The target is a nucleotidyltransferase domain-containing protein from unclassified Bacterioplanoides.

Target sequence: MQLPEPLLQQVSTYLQQQGVLAAWLYGSFAQGTANQQSDIVLALLLPESSNSWQQLPEFDSALSDLNQRTVNSISIIEAPTPLAYEAIEGKRLFGEGQAMLIEQRVWSKWEDFKYWSQQE

Starting nanobody, numbered sequentially along the chain: QVQLQESGGGLVQAGGSLRLSCAASGNISKYFMVGWYRQAPGKERELVAGIYSGGIKEYADSVKGRFTISRDNAKNTVYLQMNSLKPEDTAVYYCAVWPPLRSNRPGYKLYWGQGTQVTVSS

Here is the predicted structure of the unmutated complex.
Amino acid sequence: MQLPEPLLQQVSTYLQQQGVLAAWLYGSFAQGTANQQSDIVLALLLPESSNSWQQLPEFDSALSDLNQRTVNSISIIEAPTPLAYEAIEGKRLFGEGQAMLIEQRVWSKWEDFKYWSQQE
Amino acid sequence: QVQLQESGGGLVQAGGSLRLSCAASGNISKYFMVGWYRQAPGKERELVAGIYSGGIKEYADSVKGRFTISRDNAKNTVYLQMNSLKPEDTAVYYCAVWPPLRSNRPGYKLYWGQGTQVTVSS
């Protein structure tokens, strides 16, 4: 099961209106393996601000109402490296060059994380 | 719902050391990651150090070689030993966990405590 493109557009529009700089859909909906009980999981690039992450519960609530399904979002910058890597391997919804910069940094951190995990 | 209680913050001169502790109400050995974030005034919150469920540790580049994360599963406690402290380490430090959202689904959410202030004077 995949999300309908009109619904993805509504999700993207809402997030852009809230000032979110980039977004990725990951997990079962990005893989096409979702079912009726699947959550929508998003990773977001938030504006630089000491309090941007405080908006995530409001985004989750509004997007859950929109989708009639639980939505859970995380900050891509705050995510632990393996989780950030899973997110960028999903579906980029918007963000263009800013998303590309984040993806490059996450990919580099993922390579370092693999190296360090072998040293332990 | 996880409860987290930080302790060990304070004022210290540059070059000094502090040890932060965090007592958790949940079983920390089963979380995706447990660790420490920090937030300096006017800056974004950043991951400082984390321990994954398999025991692998991750550190921010800015603290590698100076900070050491550890845990005591029997006491359900995680520690951050901070050595060679610098003024740029000044921040509120949060104990944080990434529990699974659902047992059979990918997806995690960050929970954290009230924070403990660390101030490093020059």
């Amino acid at each position: 099961m995949q999300l309908p493109e009109p619904l993805l557009q509504q999700v993207s529009t809402y997030l852009q209106q809230q000032g979110v700089l980039a977004a990725w859909l990951y997990g079962s909906f990005a893989q096409g393996t979702a079912n009726q009980q699947s959550d929508i999981v998003l990773a977001l690039l938030l504006p630089e601000s000491s309090n941007s992450w405080q908006q995530l519960p409001e985004f989750d609530s509004a997007l859950s109402d929109l989708n009639q399904r639980t939505v859970n979002s995380i900050s891509i910058i705050e995510a632990p490296t393996p989780l950030a890597y899973e997110a960028i391997e999903g579906k980029r919804l918007f963000g263009e060059g800013q998303a590309m910069l984040i993806e490059q940094r996450v990919w580099s951190k993922w390579e370092d994380f693999k190296y360090w995990s072998q040293q332990e | 719902q996880v409860q987290l209680q930080e302790s060990g913050g304070g004022l210290v001169q540059a070059g000094g050391s502090l040890r932060l502790s965090c007592a958790a109400s949940g079983n920390i050995s089963k979380y995706f990651m447990v660790g420490w974030y920090r937030q300096a005034p006017g800056k974004e919150r950043e991951l400082v150090a984390g321990i994954y469920s398999g025991g692998i540790k991750e550190y921010a580049d800015s603290v590698k070689g100076r900070f050491t994360i550890s845990r005591d599963n029997a006491k359900n406690t995680v520690y951050l030993q901070m050595n060679s402290l610098k003024p740029e380490d000044t921040a509120v430090y949060y104990c944080a966990v990434w529990p699974p959202l659902r047992s059979n689904r990918p997806g995690y959410k960050l929970y954290w405590g009230q924070g403990t202030q660390v101030t490093v004077s020059s």

Every structure and binding outcome here is a computational prediction, and none comes from an experiment.

## R105K

The nanobody's R105, in CDR3, only grazes the target's Q37 and S38. With lysine in its place, predicted binding holds level, and the starting design remains the current lead. K105 brushes the target's D39 instead, so swapping one long, positive side chain for another seems to matter little here.

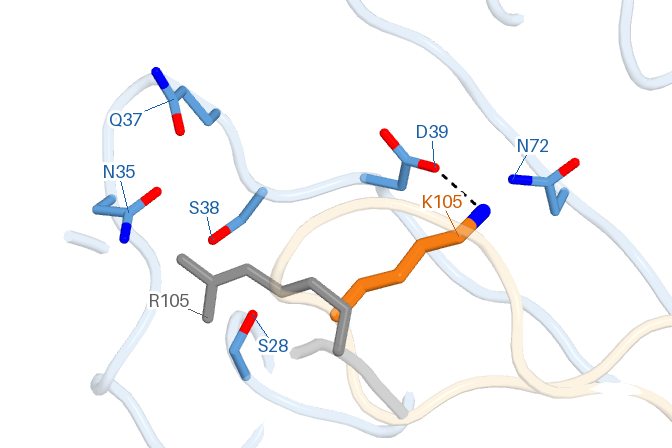
R105K near target residues Q37, S38 and D39, with the old side chain in gray, the new one in orange and the target's residues in blue. Dashes in these pictures mark polar contacts in a single prediction; some don't hold up in repeat predictions, and the text doesn't count them.

## F32P/R105L

F32, in CDR1, rests against the target's P80, P82 and L83, while R105 is peripheral. This mutant is predicted to bind far worse and has no reliable docked structure. Proline removes an aromatic ring from a hydrophobic patch and constrains the backbone, a plausible cause, though the leucine may contribute.

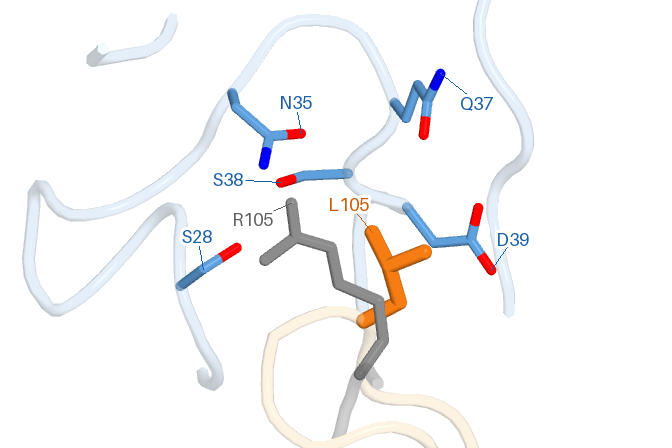
R105L beside target residues Q37, S38 and D39.

## I56Q

I56, in CDR2, lies against the target's F113 and S117. The computed result is parity with the current lead, which stays. Glutamine keeps both contacts and hydrogen-bonds to S117, while the nanobody's R45 loses its salt bridge to the target's E78. The position appears to tolerate a polar side chain without profiting from it.

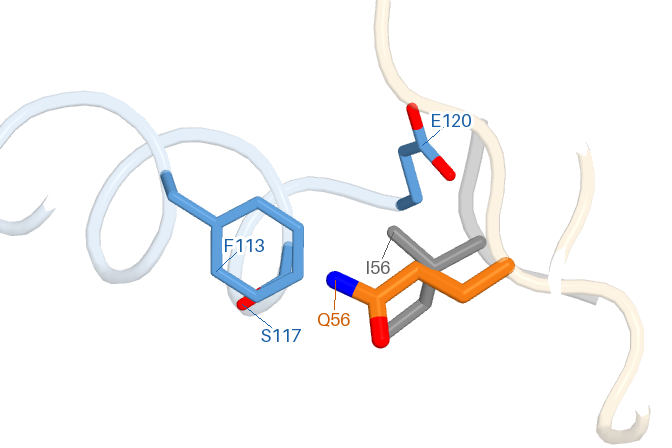
I56Q with target residues F113 and S117.

## W98T/L110V

In CDR3, W98 covers the target's I74, A79, P80 and L83, and L110 just reaches E78. The mutant is the weaker predicted binder, and its placement is uncertain. Threonine cannot cover the same hydrophobic surface as tryptophan, which is the likelier problem, although neither mutation is tested alone.

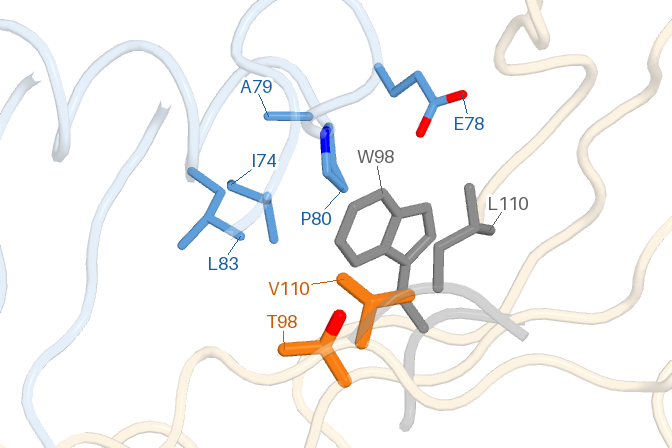
W98T/L110V with target residues I74, E78, A79, P80 and L83.

## F32Q/Y52S

F32 and CDR2's Y52 both contact the target's P80 and P82. Y52 also touches F113 and hydrogen-bonds to the T81 backbone. Predicted binding drops sharply, leaving no trustworthy model of the complex. Proline rings make good partners for aromatic side chains, so trading both aromatics for polar residues probably strips away important packing.

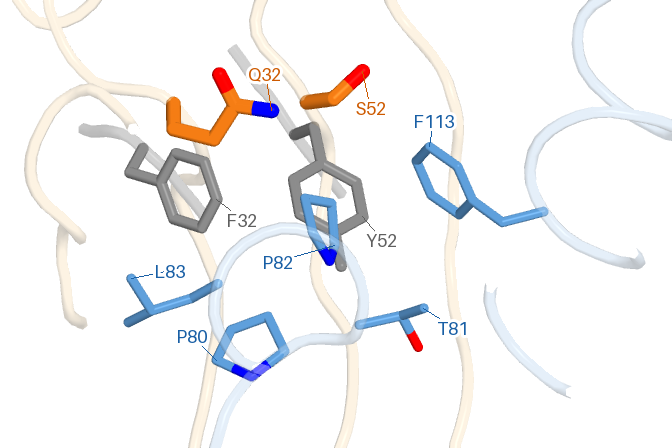
F32Q/Y52S around target residues P80, P82, L83 and F113.

## M33L/L101Y

M33, in CDR1, contacts the target's P80, and L101, in CDR3, contacts N72. The mutant is predicted to bind no differently and is not kept. L33 still meets P80, while Y101 leaves N72 and skims V41. Both positions seem to have some latitude.

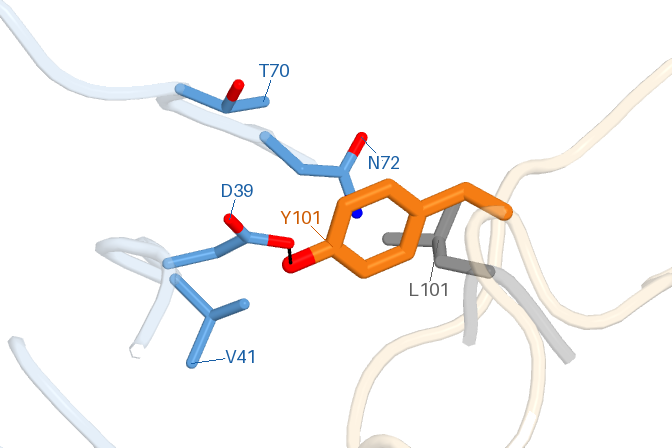
L101Y near target residues V41 and N72.

## E58Y/L110Y

E58, in CDR2, hydrogen-bonds to the target's T81, whereas L110 makes only glancing contact with E78. The prediction is a large loss against the current lead, with no dependable binding mode. Losing the carboxylate that pairs with T81 may be responsible, but so may the added bulk at either site.

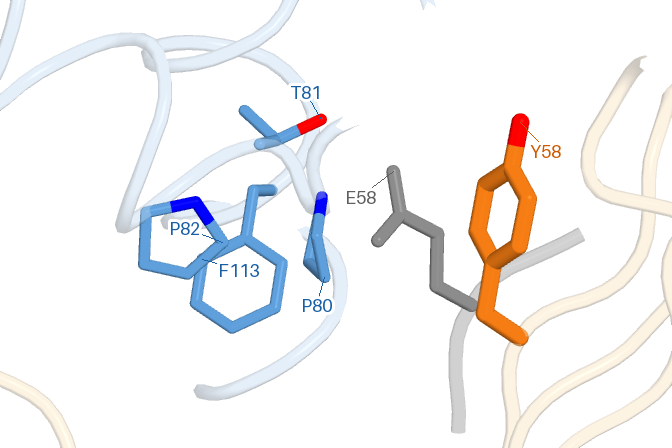
E58Y beside target residues T81, P82 and F113.

## F32L/G107E

F32 sits on the target's P80, P82 and L83, and G107, in CDR3, lies at the edge of V41. This mutant is expected to bind more weakly and cannot be placed with confidence. Leucine may be a poor substitute for a flat ring, or glutamate may be unwelcome near the target's acidic D39.

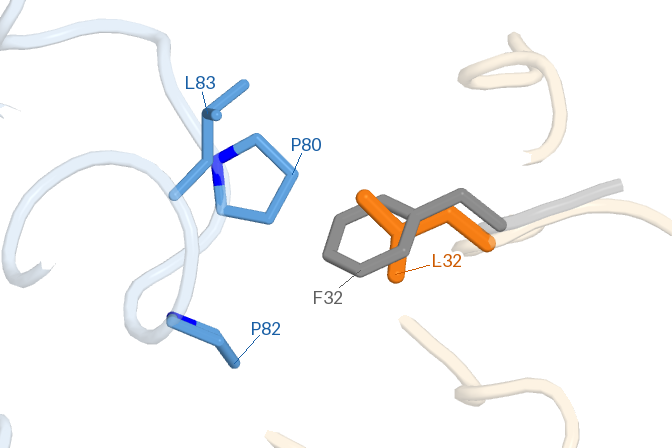
F32L with target residues P80, P82 and L83.

## F32Y/R105S

Again the mutations fall on F32, over the target's P80, P82 and L83, and on R105, loosely beside Q37 and S38. Predicted binding rises, and this mutant becomes the current lead.

Y32 keeps the ring against P80 and L83 and adds a hydrogen bond to the L83 backbone. S105 hydrogen-bonds to the target's D39. Each new hydroxyl group could be helping, and this mutant cannot separate them.

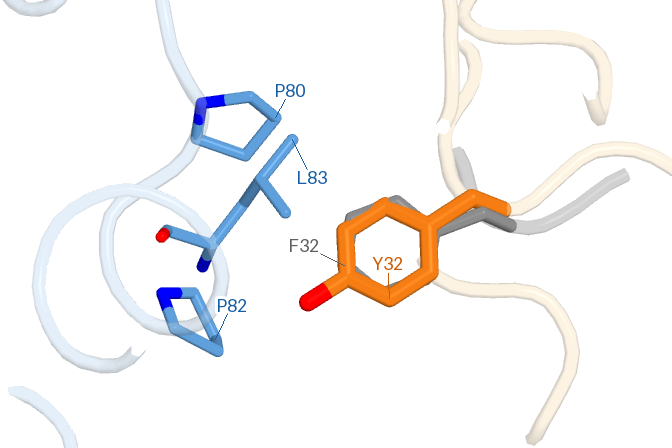
F32Y with target residues P80, P82 and L83.

## P99V

P99, in CDR3, makes no lasting contact with the target. The valine mutant is predicted to bind far better and takes over as the current lead.

V99 has no lasting contact either, but its surroundings shift. The nanobody's E58 gains a hydrogen bond to the target's T81 backbone, R45 meets W53, and R102 presses against D39. Meanwhile, Y32 lets go of L83, and K109 loses a salt bridge to the target's D60. Removing proline's backbone constraint may let CDR3 settle more favorably, though the contacts alone do not explain so large a gain.

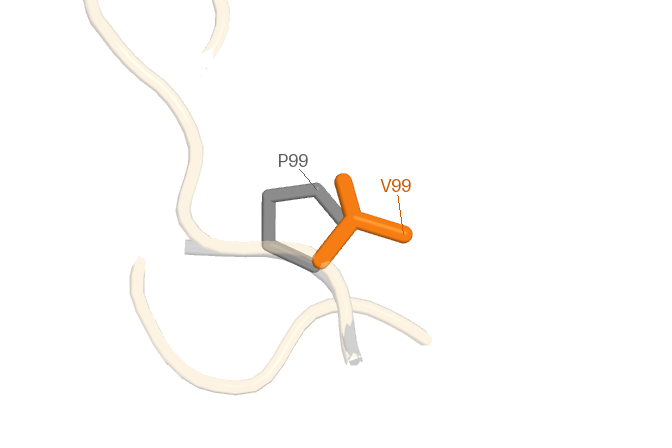
P99V, with no target residue close enough to be drawn.

## Y32F

In the current lead, Y32 contacts the target's P80. Restoring phenylalanine gives a predicted loss, so tyrosine stays. F32 touches P80 just as Y32 does. This isolates a benefit of the hydroxyl group, but the contacts do not reveal its source.

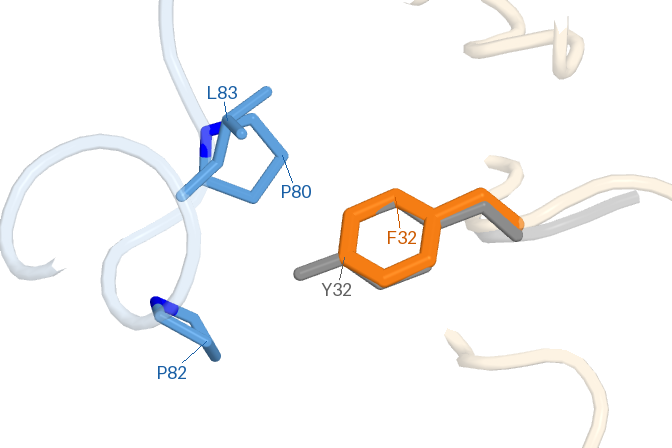
Y32F beside target residues P80, P82 and L83.

## E58L

E58 now hydrogen-bonds to both the side chain and backbone of the target's T81 and leans on F113. With leucine there, the nanobody is a much weaker predicted binder. L58 retains the F113 contact but cannot make the hydrogen bonds. As a lone mutation, it is good evidence that hydrophobic contact cannot replace the polar link to T81.

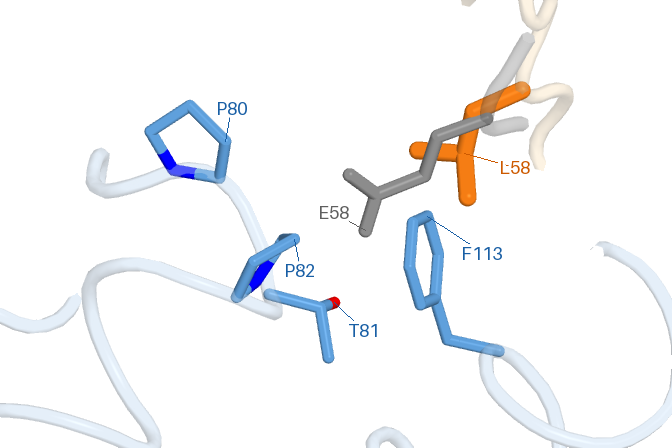
E58L with target residues T81 and F113.

## Y52S/G107W

Y52 lies against the target's P80, P82 and F113, while G107 skims V41 and N72. Computed binding falls steeply. S52 loses steady contact with the target, and W107 lands against D39. Both mutants carrying Y52S fare badly, which suggests a need for the ring, though tryptophan could also distort CDR3.

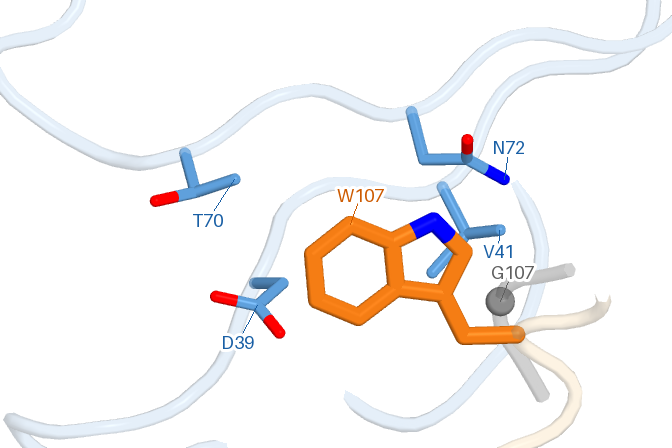
G107W near target residues D39, V41 and N72.

## Y108L

Y108, in CDR3, touches the target's L83 and hydrogen-bonds through its own backbone to N72. The mutant is predicted to bind about as well, and the current lead is unchanged. Leucine preserves both interactions, so a nonaromatic hydrophobic side chain seems sufficient.

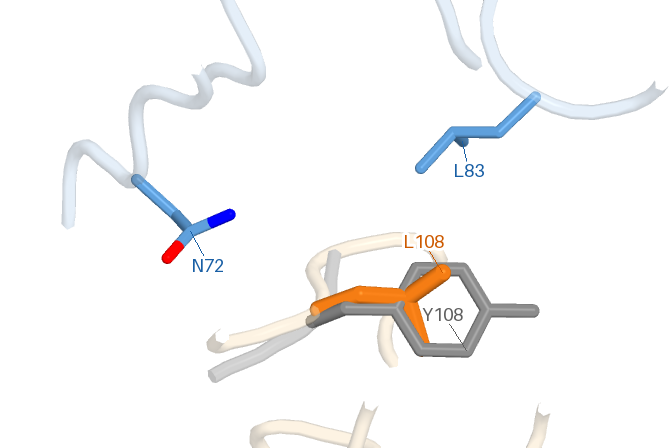
Y108L with target residues N72 and L83.

## I56T

I56 still contacts the target's F113 and S117. Threonine brings no predicted gain or loss and is not adopted. T56 keeps F113 and gives up S117. As with glutamine, the S117 interaction seems to count for little.

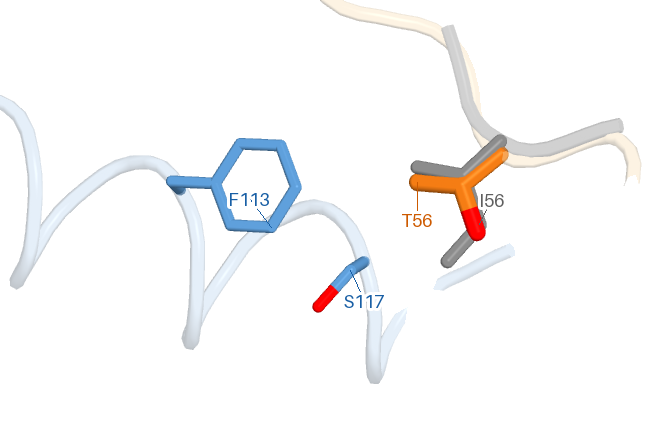
I56T beside target residues F113 and S117.

## E58A/S105R

E58 holds the target's T81 and touches F113, while S105 now only brushes D39. This mutant is by far the weaker predicted binder. A58 loses the T81 hydrogen bonds and scarcely reaches F113, while R105 hydrogen-bonds to the target's Q37 backbone. Given E58L, the missing glutamate is the likely culprit, although arginine may add to the cost.

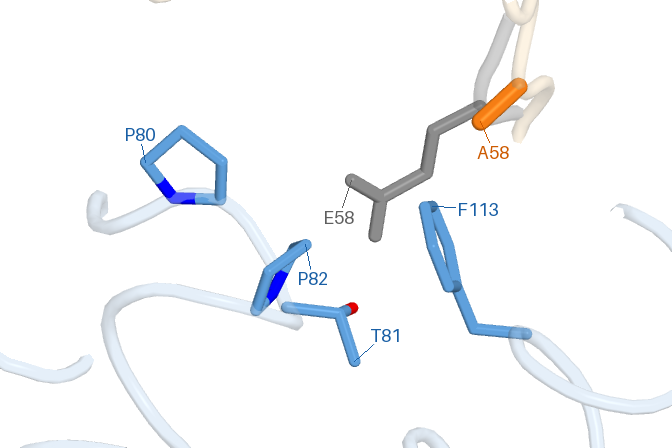
E58A with target residues T81 and F113.

## E58D/R102D

E58 bonds to the target's T81, and R102, in CDR3, forms a salt bridge with D39. Predicted binding declines. D58 keeps the charge but appears too short to hold T81. D102 drops out of steady contact, as might be expected of an acid facing another acid. Either change could account for the loss.

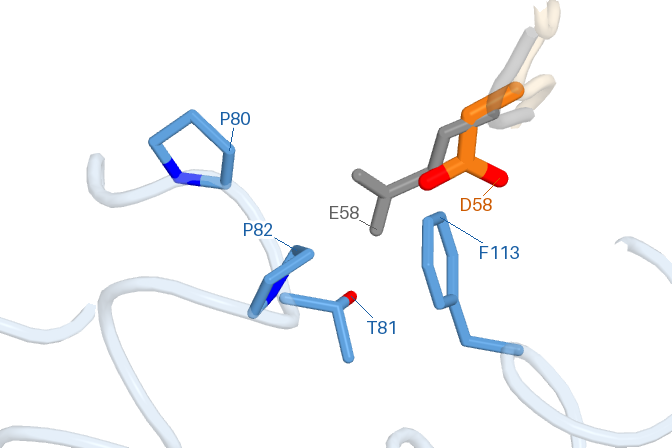
E58D beside target residues T81 and F113.

## Y52F/P106G

Y52 contacts the target's P80, P82 and F113, and P106, in CDR3, rests on Y26 and V41. The mutant is predicted to bind better and becomes the current lead.

F52 keeps the same packing, suggesting that the ring matters more than the hydroxyl. G106 only grazes the target's Y26, G27 and E86. Nearby, the nanobody's S103 hydrogen-bonds to D39, and the backbones of N104 and S105 bond to S28. Y32 also regains its hydrogen bond to L83. Glycine may free the loop to fit this way, but the credit belongs to the pair of mutations.

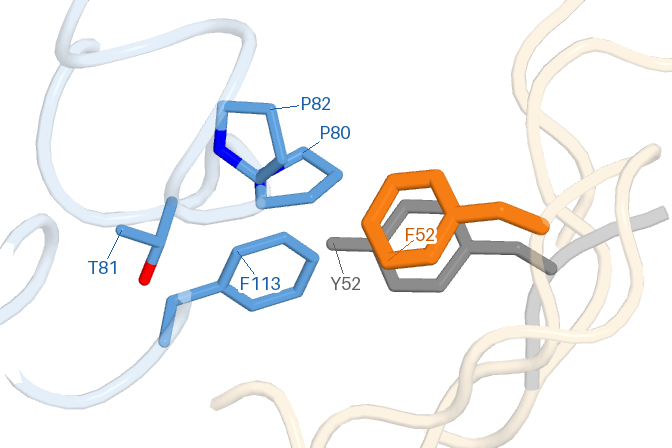
Y52F with target residues P80, P82 and F113.

## What the target wants

The best design carries F32Y/Y52F/P99V/R105S/P106G. It has a confidently modelled interface and is predicted to bind far better than the starting nanobody.

Final sequence: QVQLQESGGGLVQAGGSLRLSCAASGNISKYYMVGWYRQAPGKERELVAGIFSGGIKEYADSVKGRFTISRDNAKNTVYLQMNSLKPEDTAVYYCAVWVPLRSNSGGYKLYWGQGTQVTVSS

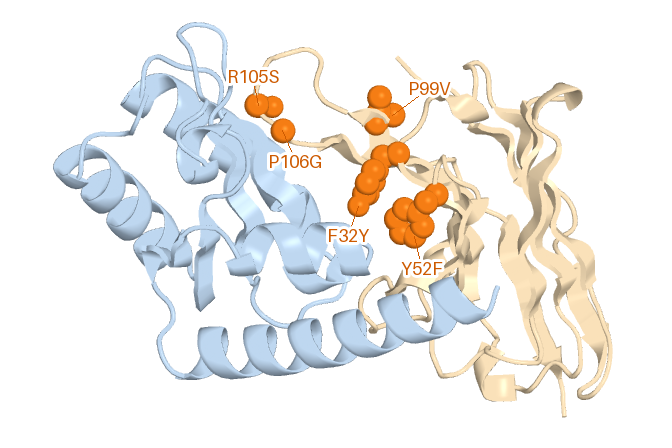
The whole final complex, with the target in pale blue, the nanobody in pale orange and the side chains that differ from the start as orange spheres.

The predictions favor aromatic cover for the target's hydrophobic surface around P80, P82, L83 and F113: tyrosine at nanobody position 32, phenylalanine or tyrosine at 52, and probably tryptophan at 98. They also favor glutamate at 58, with the reach to hydrogen-bond to the target's T81. The framework's Y37 and R45 engage the target's E78, though neither is mutated here.

In CDR3, the predictions prefer valine to proline at 99. They also accept small residues at 105 and 106, where the loop meets the target's S28 and D39, although those changes arrive with partners. Positions 33, 56, 101 and 108 tolerate the substitutions tried.

The changes to avoid, by these predictions, are replacing E58 and removing the rings at 32, 52 or 98. An acid at 102 and larger side chains at 107 also look risky, on the weaker evidence of paired mutations.